Shaping a minibinder against a Streptomyces Ig domain protein

The surface this binder covers runs along a strand of its target, a bacterial Ig domain-containing protein from Streptomyces, and spreads over neighboring strands and loops. It mixes charged and polar side chains with nonpolar ones. The binder is a 74-residue miniprotein with a helix near its start and several strands after it.

The target sequence is: MAPGERVQAAPKVQLWLTEDGKHWSTPDQPNQFRSVVDGNLDLSRPGVSLQAEQVEGRYFLSGLYHGKGDAASVTVVTGDGSVTGRVVHLAGQPGWGAWYATIPLPSGSHSTGREPNFVHSVTVRDAAGHTIATLSTR

The starting binder is: MTLEIIEKVKEILEKNGYKVKKLQLDIYKPKSKDSKNDILYAVRAFLENGENLKLSVKIDEKDASITILRLERQ

Co-folded model of the target and the binder:
């Protein structure tokens, strides 16, 4: 995608990239940003970061990834199963990009008594299924 | 769980006199390469008075209790 090109990442959520990182807007917080070079992603190794917030009655999950390969998919494993998200990156092969997914609000009966981290993992893969980067809370 | 972290942090902040408008959770690995490879949890709190806080949070694996390790004004 081109720098500053907006994607409708979820209802009322726009996301775009610059060379410096991921930008997104929500109704309550219109100018969110996470730098690809800040402290939340270690560029010396493959990695994934995660931001979670409630938007319009759902949880919007997003983050950055860094790693070797052409990212094609992202899988978010939760306490209620797996969700497939989307991956975007700037043109060429910059070695990083953003991912996003939306999940419904967890049911109290389904999440009661579960482990403290509802999101168990976020894994970014290439088209052949090879892991580019992962974040595991386990 | 991730969502319980947000609710528990909100309760702690409100009990301590903060009026919270919105919370956002960050999950990431620190740059440190120590053998722990720990997952870090940070919560950003957007307050009704327009101030923003960043909290570093620890989750006890056994009972899911939450400890605020650091609180920074932004």

All structures and binding effects described here come from computation, and none has been measured in a laboratory. Each trial makes a few mutations in the reference, the best design up to that point, and is compared with it.

What happens when the binder's first strand takes glutamine 24 to asparagine and leucine 25 to glutamate? The predicted effect is strongly negative, and no reliable binding arrangement emerges. In the reference, Gln24 hydrogen bonds to the target's Gln32, Arg34 and Glu53, while Leu25 pairs its backbone with the target's Ala52. Asparagine may be too short for those partners, and glutamate puts a charge in a nonpolar position.

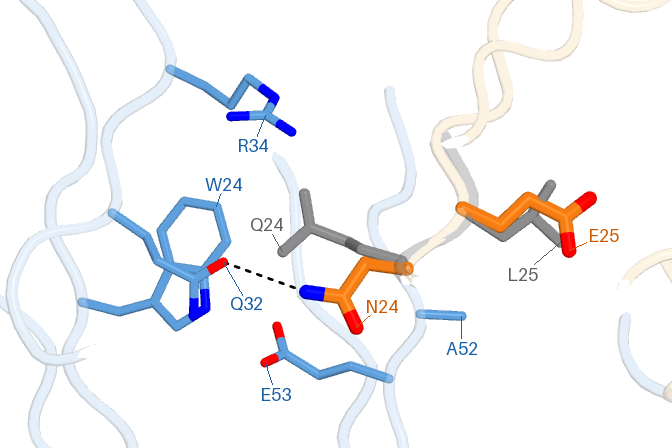
Glutamine 24 to asparagine and leucine 25 to glutamate near the target's Gln32, Arg34, Ala52 and Glu53, with old side chains gray, new ones orange and target residues blue. Here and below, any dashes link polar atoms that lie close in one sampled model; the text follows the consensus of the predictions, so the two can differ.

How does the binder respond to glutamate 4 to lysine in its helix and lysine 31 to arginine in a loop? The predicted effect is neutral, so the reference stays. Position 4 only brushes the target with either side chain. Arg31 trades lysine's packing against the target's Gly39 and Asp42 for a hydrogen bond to the backbone of Val37, apparently with little net gain.

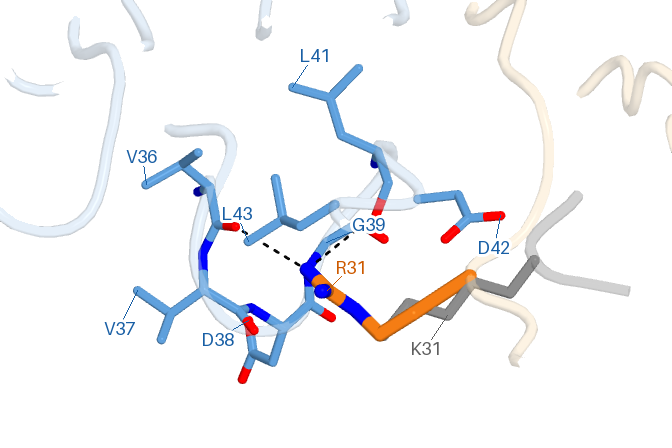
Lysine 31 to arginine beside the target's Val37, Gly39 and Asp42.

What about lysine 22 to glutamate with leucine 25 to arginine? The pair has a large negative predicted effect and leaves the binder's placement uncertain. The binder's Lys22 forms a salt bridge with the target's Glu53 and a hydrogen bond to Thr26. Glutamate would probably repel Glu53, although the charge introduced at binder position 25 could matter just as much.

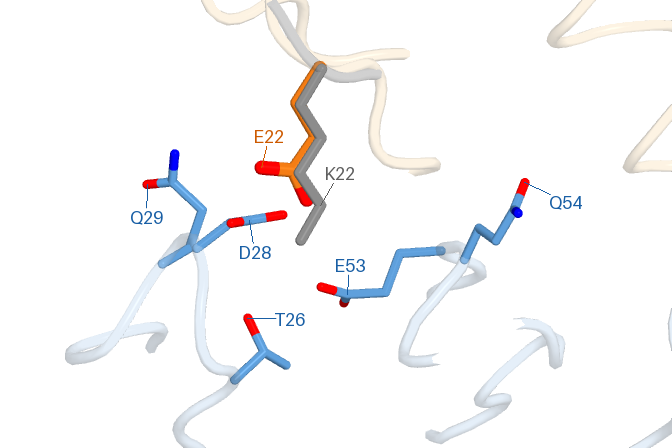
Lysine 22 to glutamate, laid onto the reference's pose, near the target's Thr26 and Glu53.

What follows from isoleucine 6 to glycine and aspartate 26 to asparagine? Again the predicted effect is strongly negative, with no dependable model of the complex. The binder's Asp26 makes a salt bridge to the target's Arg34, which neutral asparagine cannot reproduce. Its Ile6 only grazes the target's Ala52 and Tyr59, but glycine there may weaken the helix.

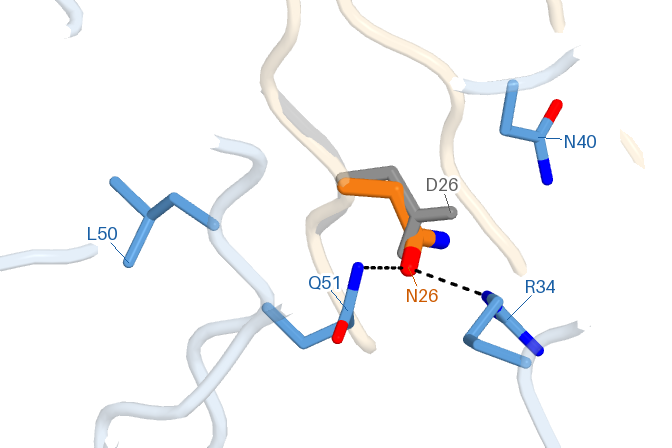
Aspartate 26 to asparagine near the target's Arg34, Asn40 and Gln51.

How do glutamine 24 to glutamate, lysine 33 to threonine and tyrosine 41 to asparagine fare together? Their predicted effect is sharply negative, and the binder finds no convincing position. Glutamate at 24 would bring negative charge up to the target's Glu53. Replacing the binder's Tyr41 removes a ring that lies against the target's Asn117 and hydrogen bonds to it, while its Lys33 has no lasting contact to lose.

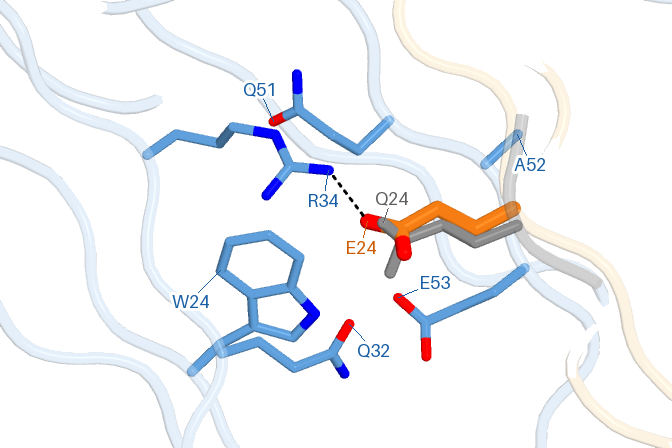
Glutamine 24 to glutamate among the target's Gln32, Arg34 and Glu53.

What comes of glutamate 4 to glutamine, leucine 25 to methionine and alanine 64 to leucine? The predicted effect is negative. Gln4 merely skims the target, Met25 keeps the backbone bond to the target's Ala52, and Leu64 extends alanine's contact with the target's Pro116 to Arg114 and Glu115. Meanwhile, the binder's Ile27 and Ile59 lose touch with the target's Leu135 and Pro116, respectively, so the added bulk may shift the fit.

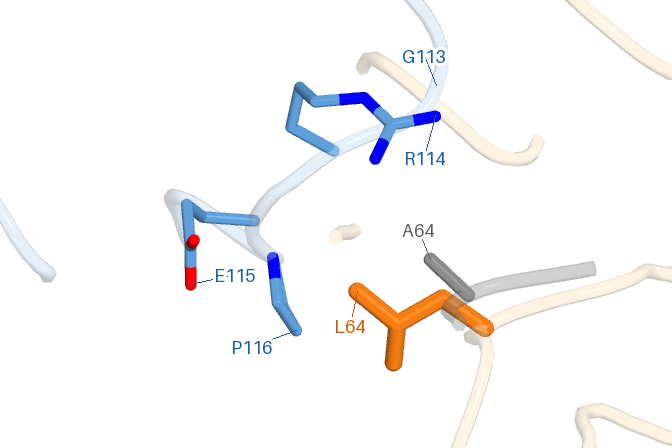
Alanine 64 to leucine against the target's Arg114, Glu115 and Pro116.

And isoleucine 5 to alanine, paired with glutamine 24 to asparagine? Here the predicted effect is heavily negative, with no trustworthy placement. The binder's Ile5 makes only glancing contact with the target's Pro116 and Asn117. Asn24 has now given this result with different companions, which suggests, without proving it, that a short polar side chain serves poorly between the target's Gln32 and Glu53.

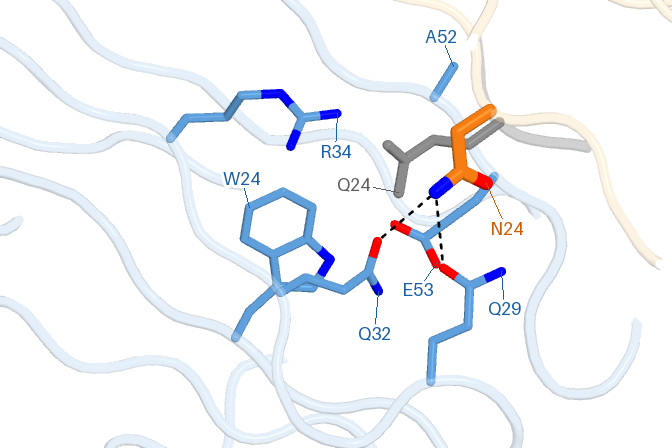
Glutamine 24 to asparagine near the target's Gln32, Arg34 and Glu53.

What if the binder takes glutamate 4 to isoleucine, lysine 21 to proline and leucine 25 to histidine? A large negative effect is predicted, and the binding arrangement is unresolved. The reference's Glu4 and Lys21 hardly meet the target. Proline, however, lacks a backbone hydrogen bond donor and could distort the first strand, while histidine adds polarity where that strand pairs with the target's Ala52.

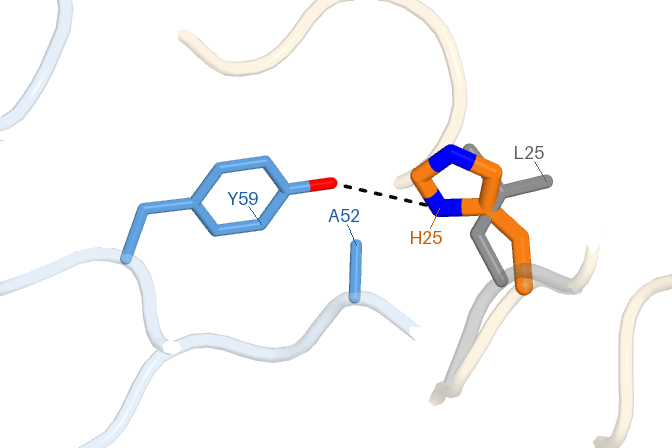
Leucine 25 to histidine beside the target's Ala52 and Tyr59.

What do tyrosine 28 to lysine and arginine 44 to glutamine do? The predicted effect comes out negative. Lys28 still rests on the target's Asn40 and adds a hydrogen bond to the backbone of Gly39. Gln44 removes a like-charge pairing with the target's Arg34, but also most of the contact with it. Losing that packing or the aromatic ring may outweigh the apparent gains.

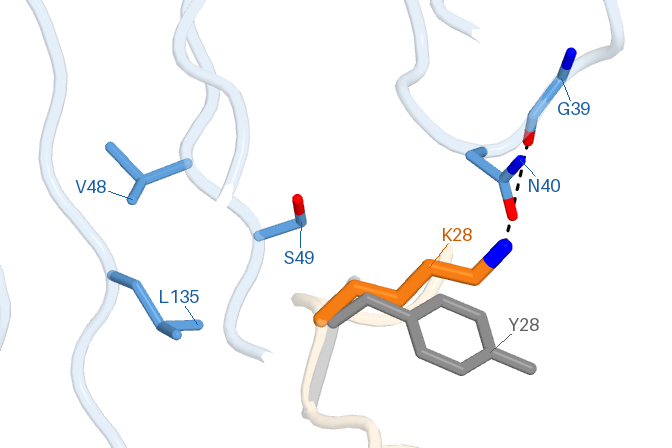
Tyrosine 28 to lysine near the target's Gly39 and Asn40.

Where do threonine 2 to glycine, tyrosine 41 to phenylalanine and phenylalanine 46 to threonine lead? They lead to a negative predicted effect. Gly2 gives up threonine's hydrogen bonds to the backbone of the target's Phe118 and Val119. Phe41, lacking a hydroxyl, no longer holds the target's Asn117, and Thr46 hydrogen bonds to the target's Gln29 instead of packing on it. The binder's Lys22 also loses its salt bridge, leaving several possible causes.

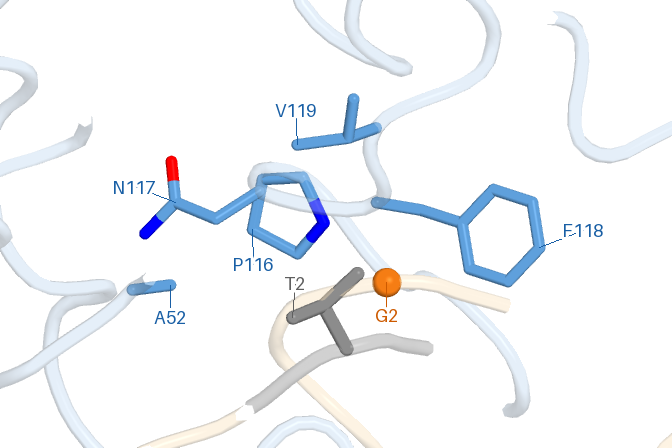
Threonine 2 to glycine near the target's Asn117, Phe118 and Val119.

What happens when threonine 2 to glycine comes with lysine 22 to histidine? The predicted effect is positive, and both mutations enter the reference. Gly2 again sheds threonine's hydrogen bonds, so these appear dispensable. His22 replaces the salt bridge to the target's Glu53 with a hydrogen bond and lies against both Glu53 and Gln29. A compact ring that can donate a hydrogen bond may suit this spot, though neither mutation is tested alone.

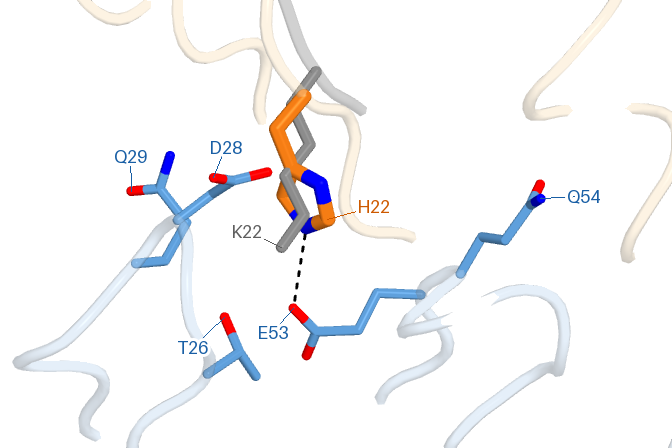
Lysine 22 to histidine near the target's Gln29 and Glu53.

How about methionine 1 to lysine and aspartate 26 to isoleucine? For this pair the predicted effect is negative. Lys1 keeps methionine's contact with the target's Phe118 and gains a backbone bond to Glu115. Ile26, though, forfeits the salt bridge to the target's Arg34 and hydrogen bonds to Asn40 and Gln51. As with asparagine earlier, the missing negative charge is a likely cost.

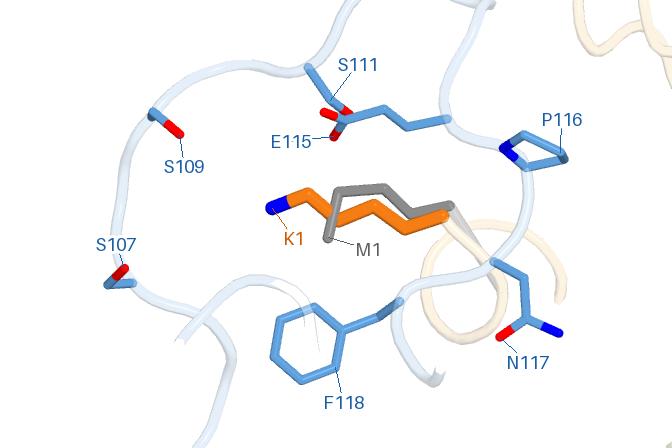
Methionine 1 to lysine near the target's Glu115 and Phe118.

What results from leucine 3 to tryptophan and tyrosine 28 to phenylalanine? A positive effect is predicted, and this design becomes the reference. Where the binder's Leu3 touches the target's Tyr59 and Pro106, Trp3 also reaches Ala52, Leu61, Phe118 and Val119. Phe28 preserves the packing on the target's Asn40. The broad tryptophan ring filling a nonpolar pocket is the most plausible explanation, although the mutations arrive together.

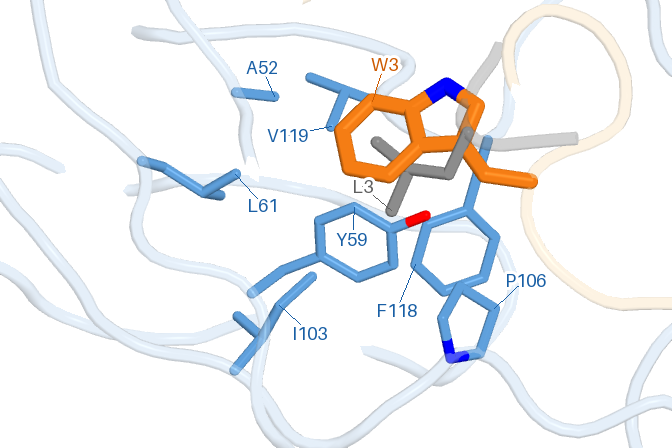
Leucine 3 to tryptophan among the target's Ala52, Tyr59, Leu61, Pro106, Phe118 and Val119.

What if methionine 1 to phenylalanine accompanies tryptophan 3 to leucine? The predicted effect is negative. Phe1 only brushes the target's Ser111 and Phe118, in place of a methionine that by now has no steady contact. Leu3 retains just Tyr59 and Phe118 of the target's pocket, consistent with a need for a larger side chain there.

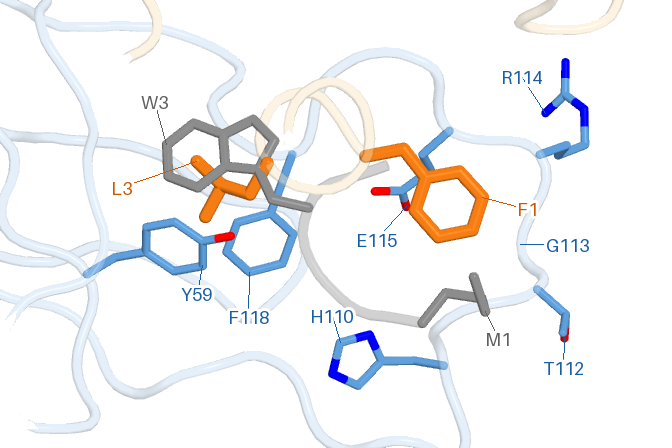
Methionine 1 to phenylalanine and tryptophan 3 to leucine, with the old binder laid onto the new pose, near the target's Tyr59 and Phe118.

How does the design take leucine 25 to alanine and phenylalanine 46 to asparagine? Their combined predicted effect is strongly negative. Ala25 still pairs with the backbone of the target's Ala52, but the binder's Ile27 loses the target's Leu135, and Asn46 scarcely reaches the target's Gln29. These changes seem modest for so large a drop. Removing two bulky nonpolar side chains may also undermine the binder's own structure.

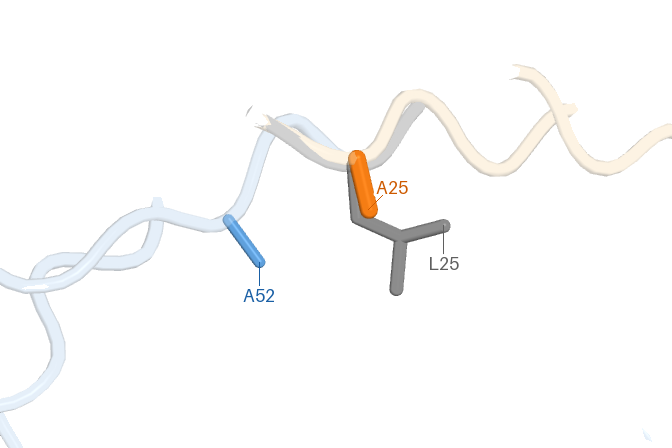
Leucine 25 to alanine beside the target's Ala52.

What happens with methionine 1 to phenylalanine, tryptophan 3 to leucine and phenylalanine 46 to threonine? This combination also has a negative predicted effect. Phe1 now settles against the target's Gly113, but Leu3 again covers less of the pocket, and Thr46 keeps only faint contact with the target's Gln29. The first two mutations already fall short without Thr46, so its share is unclear.

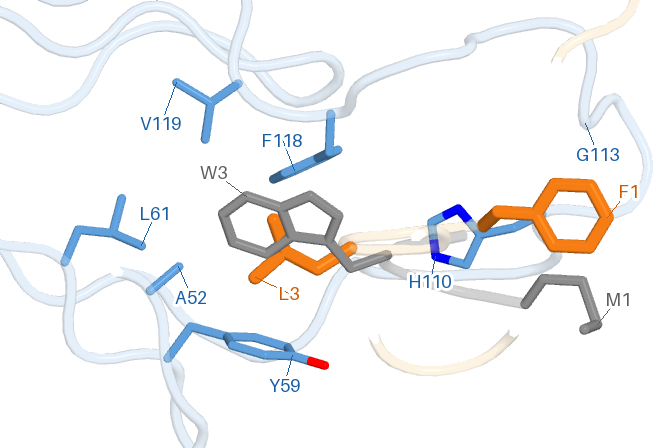
Tryptophan 3 to leucine and methionine 1 to phenylalanine near the target's Tyr59, Gly113 and Phe118.

What do glycine 2 to glutamate, leucine 25 to methionine and phenylalanine 46 to tryptophan bring? Their predicted effect is negative, despite new contacts. Glu2 hydrogen bonds to the backbone of the target's Phe118, and Trp46 bonds to the target's Gln29 while reaching Gln32. Met25 keeps its backbone pairing, but the binder's Ile27 slips off the target's Leu135, as in the earlier methionine and alanine variants. Leucine's shape may help seat this strand.

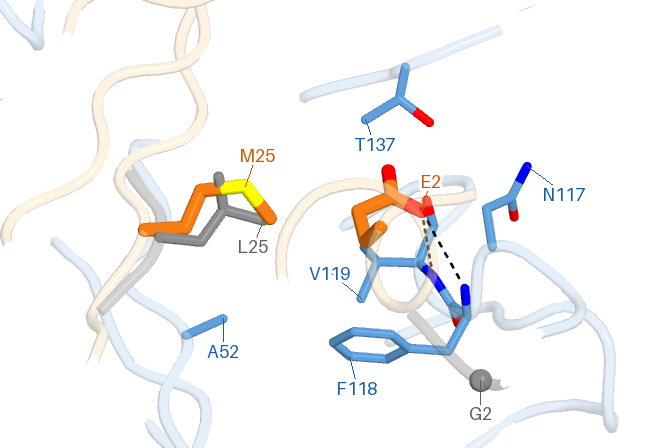
Glycine 2 to glutamate and leucine 25 to methionine, with the old binder laid onto the new pose, near the target's Ala52 and Phe118.

How do glutamate 4 to tyrosine, glutamine 24 to isoleucine and lysine 29 to proline play out? The predicted effect is positive, and all three are carried forward. Unlike glutamate, Tyr4 lies against the target's Ser111, Thr112, Gly113 and Pro116. Ile24 abandons glutamine's hydrogen bonds and packs on the target's Gln32, Gln51 and Glu53, so a good fit without added charge may matter more here than those bonds. Pro29 exchanges lysine's contact with the target's Leu135 for Leu41 and Val48. Any of the three could contribute.

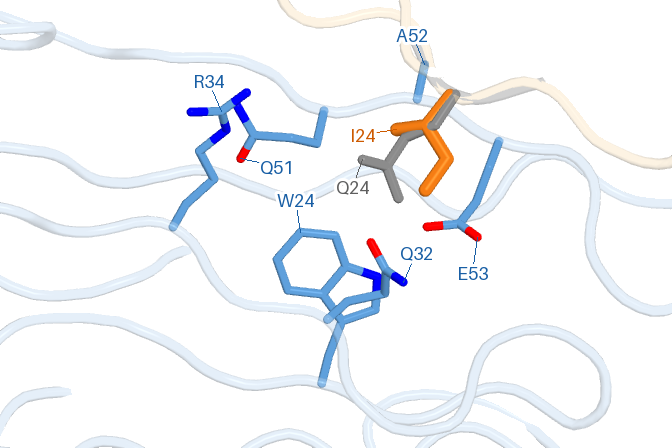
Glutamine 24 to isoleucine among the target's Gln32, Gln51 and Glu53.

This design is the best overall, with a confidently modelled interface and a large positive predicted effect relative to the start. It carries Gly2, Trp3, Tyr4, His22, Ile24, Phe28 and Pro29.

Its sequence is: MGWYIIEKVKEILEKNGYKVKHLILDIFPPKSKDSKNDILYAVRAFLENGENLKLSVKIDEKDASITILRLERQ

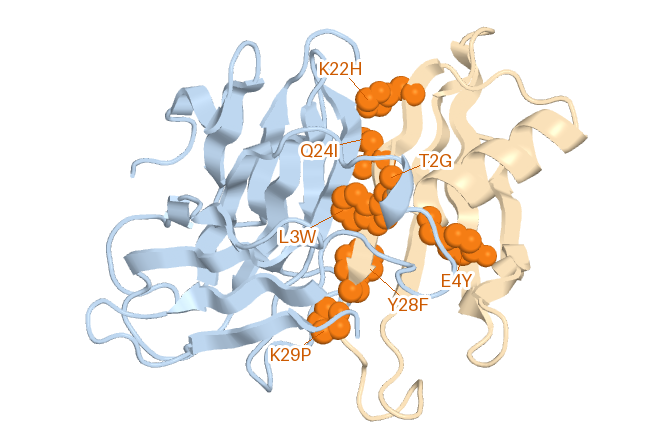
The whole final complex, with the target pale blue, the binder pale orange and side chains that differ from the start as orange spheres.

For this target, the predictions favor a binder strand whose positions 25 and 27 pair with the backbone of the target's Ala52 and Leu50. Along it, they favor binder His22 beside the target's Glu53, Ile24 against the target's Gln32 and Gln51, Leu25, and a negative Asp26 facing the target's Arg34. The binder's Ile27, Phe28 and Pro29 continue the interface with largely nonpolar side chains.

Near the binder's start, the preference is for large aromatics: Trp3 in the pocket around the target's Tyr59, Leu61 and Phe118, and Tyr4 over the target's Ser111 to Pro116 stretch. The binder's Tyr41 and Phe46 are worth keeping for the target's Asn117 and Gln29. Since the mutations come in groups, the warnings are tentative, but the predictions argue against replacing binder Leu25 or Asp26, shrinking Trp3, placing glutamate at 22 or 24, or using asparagine at 24.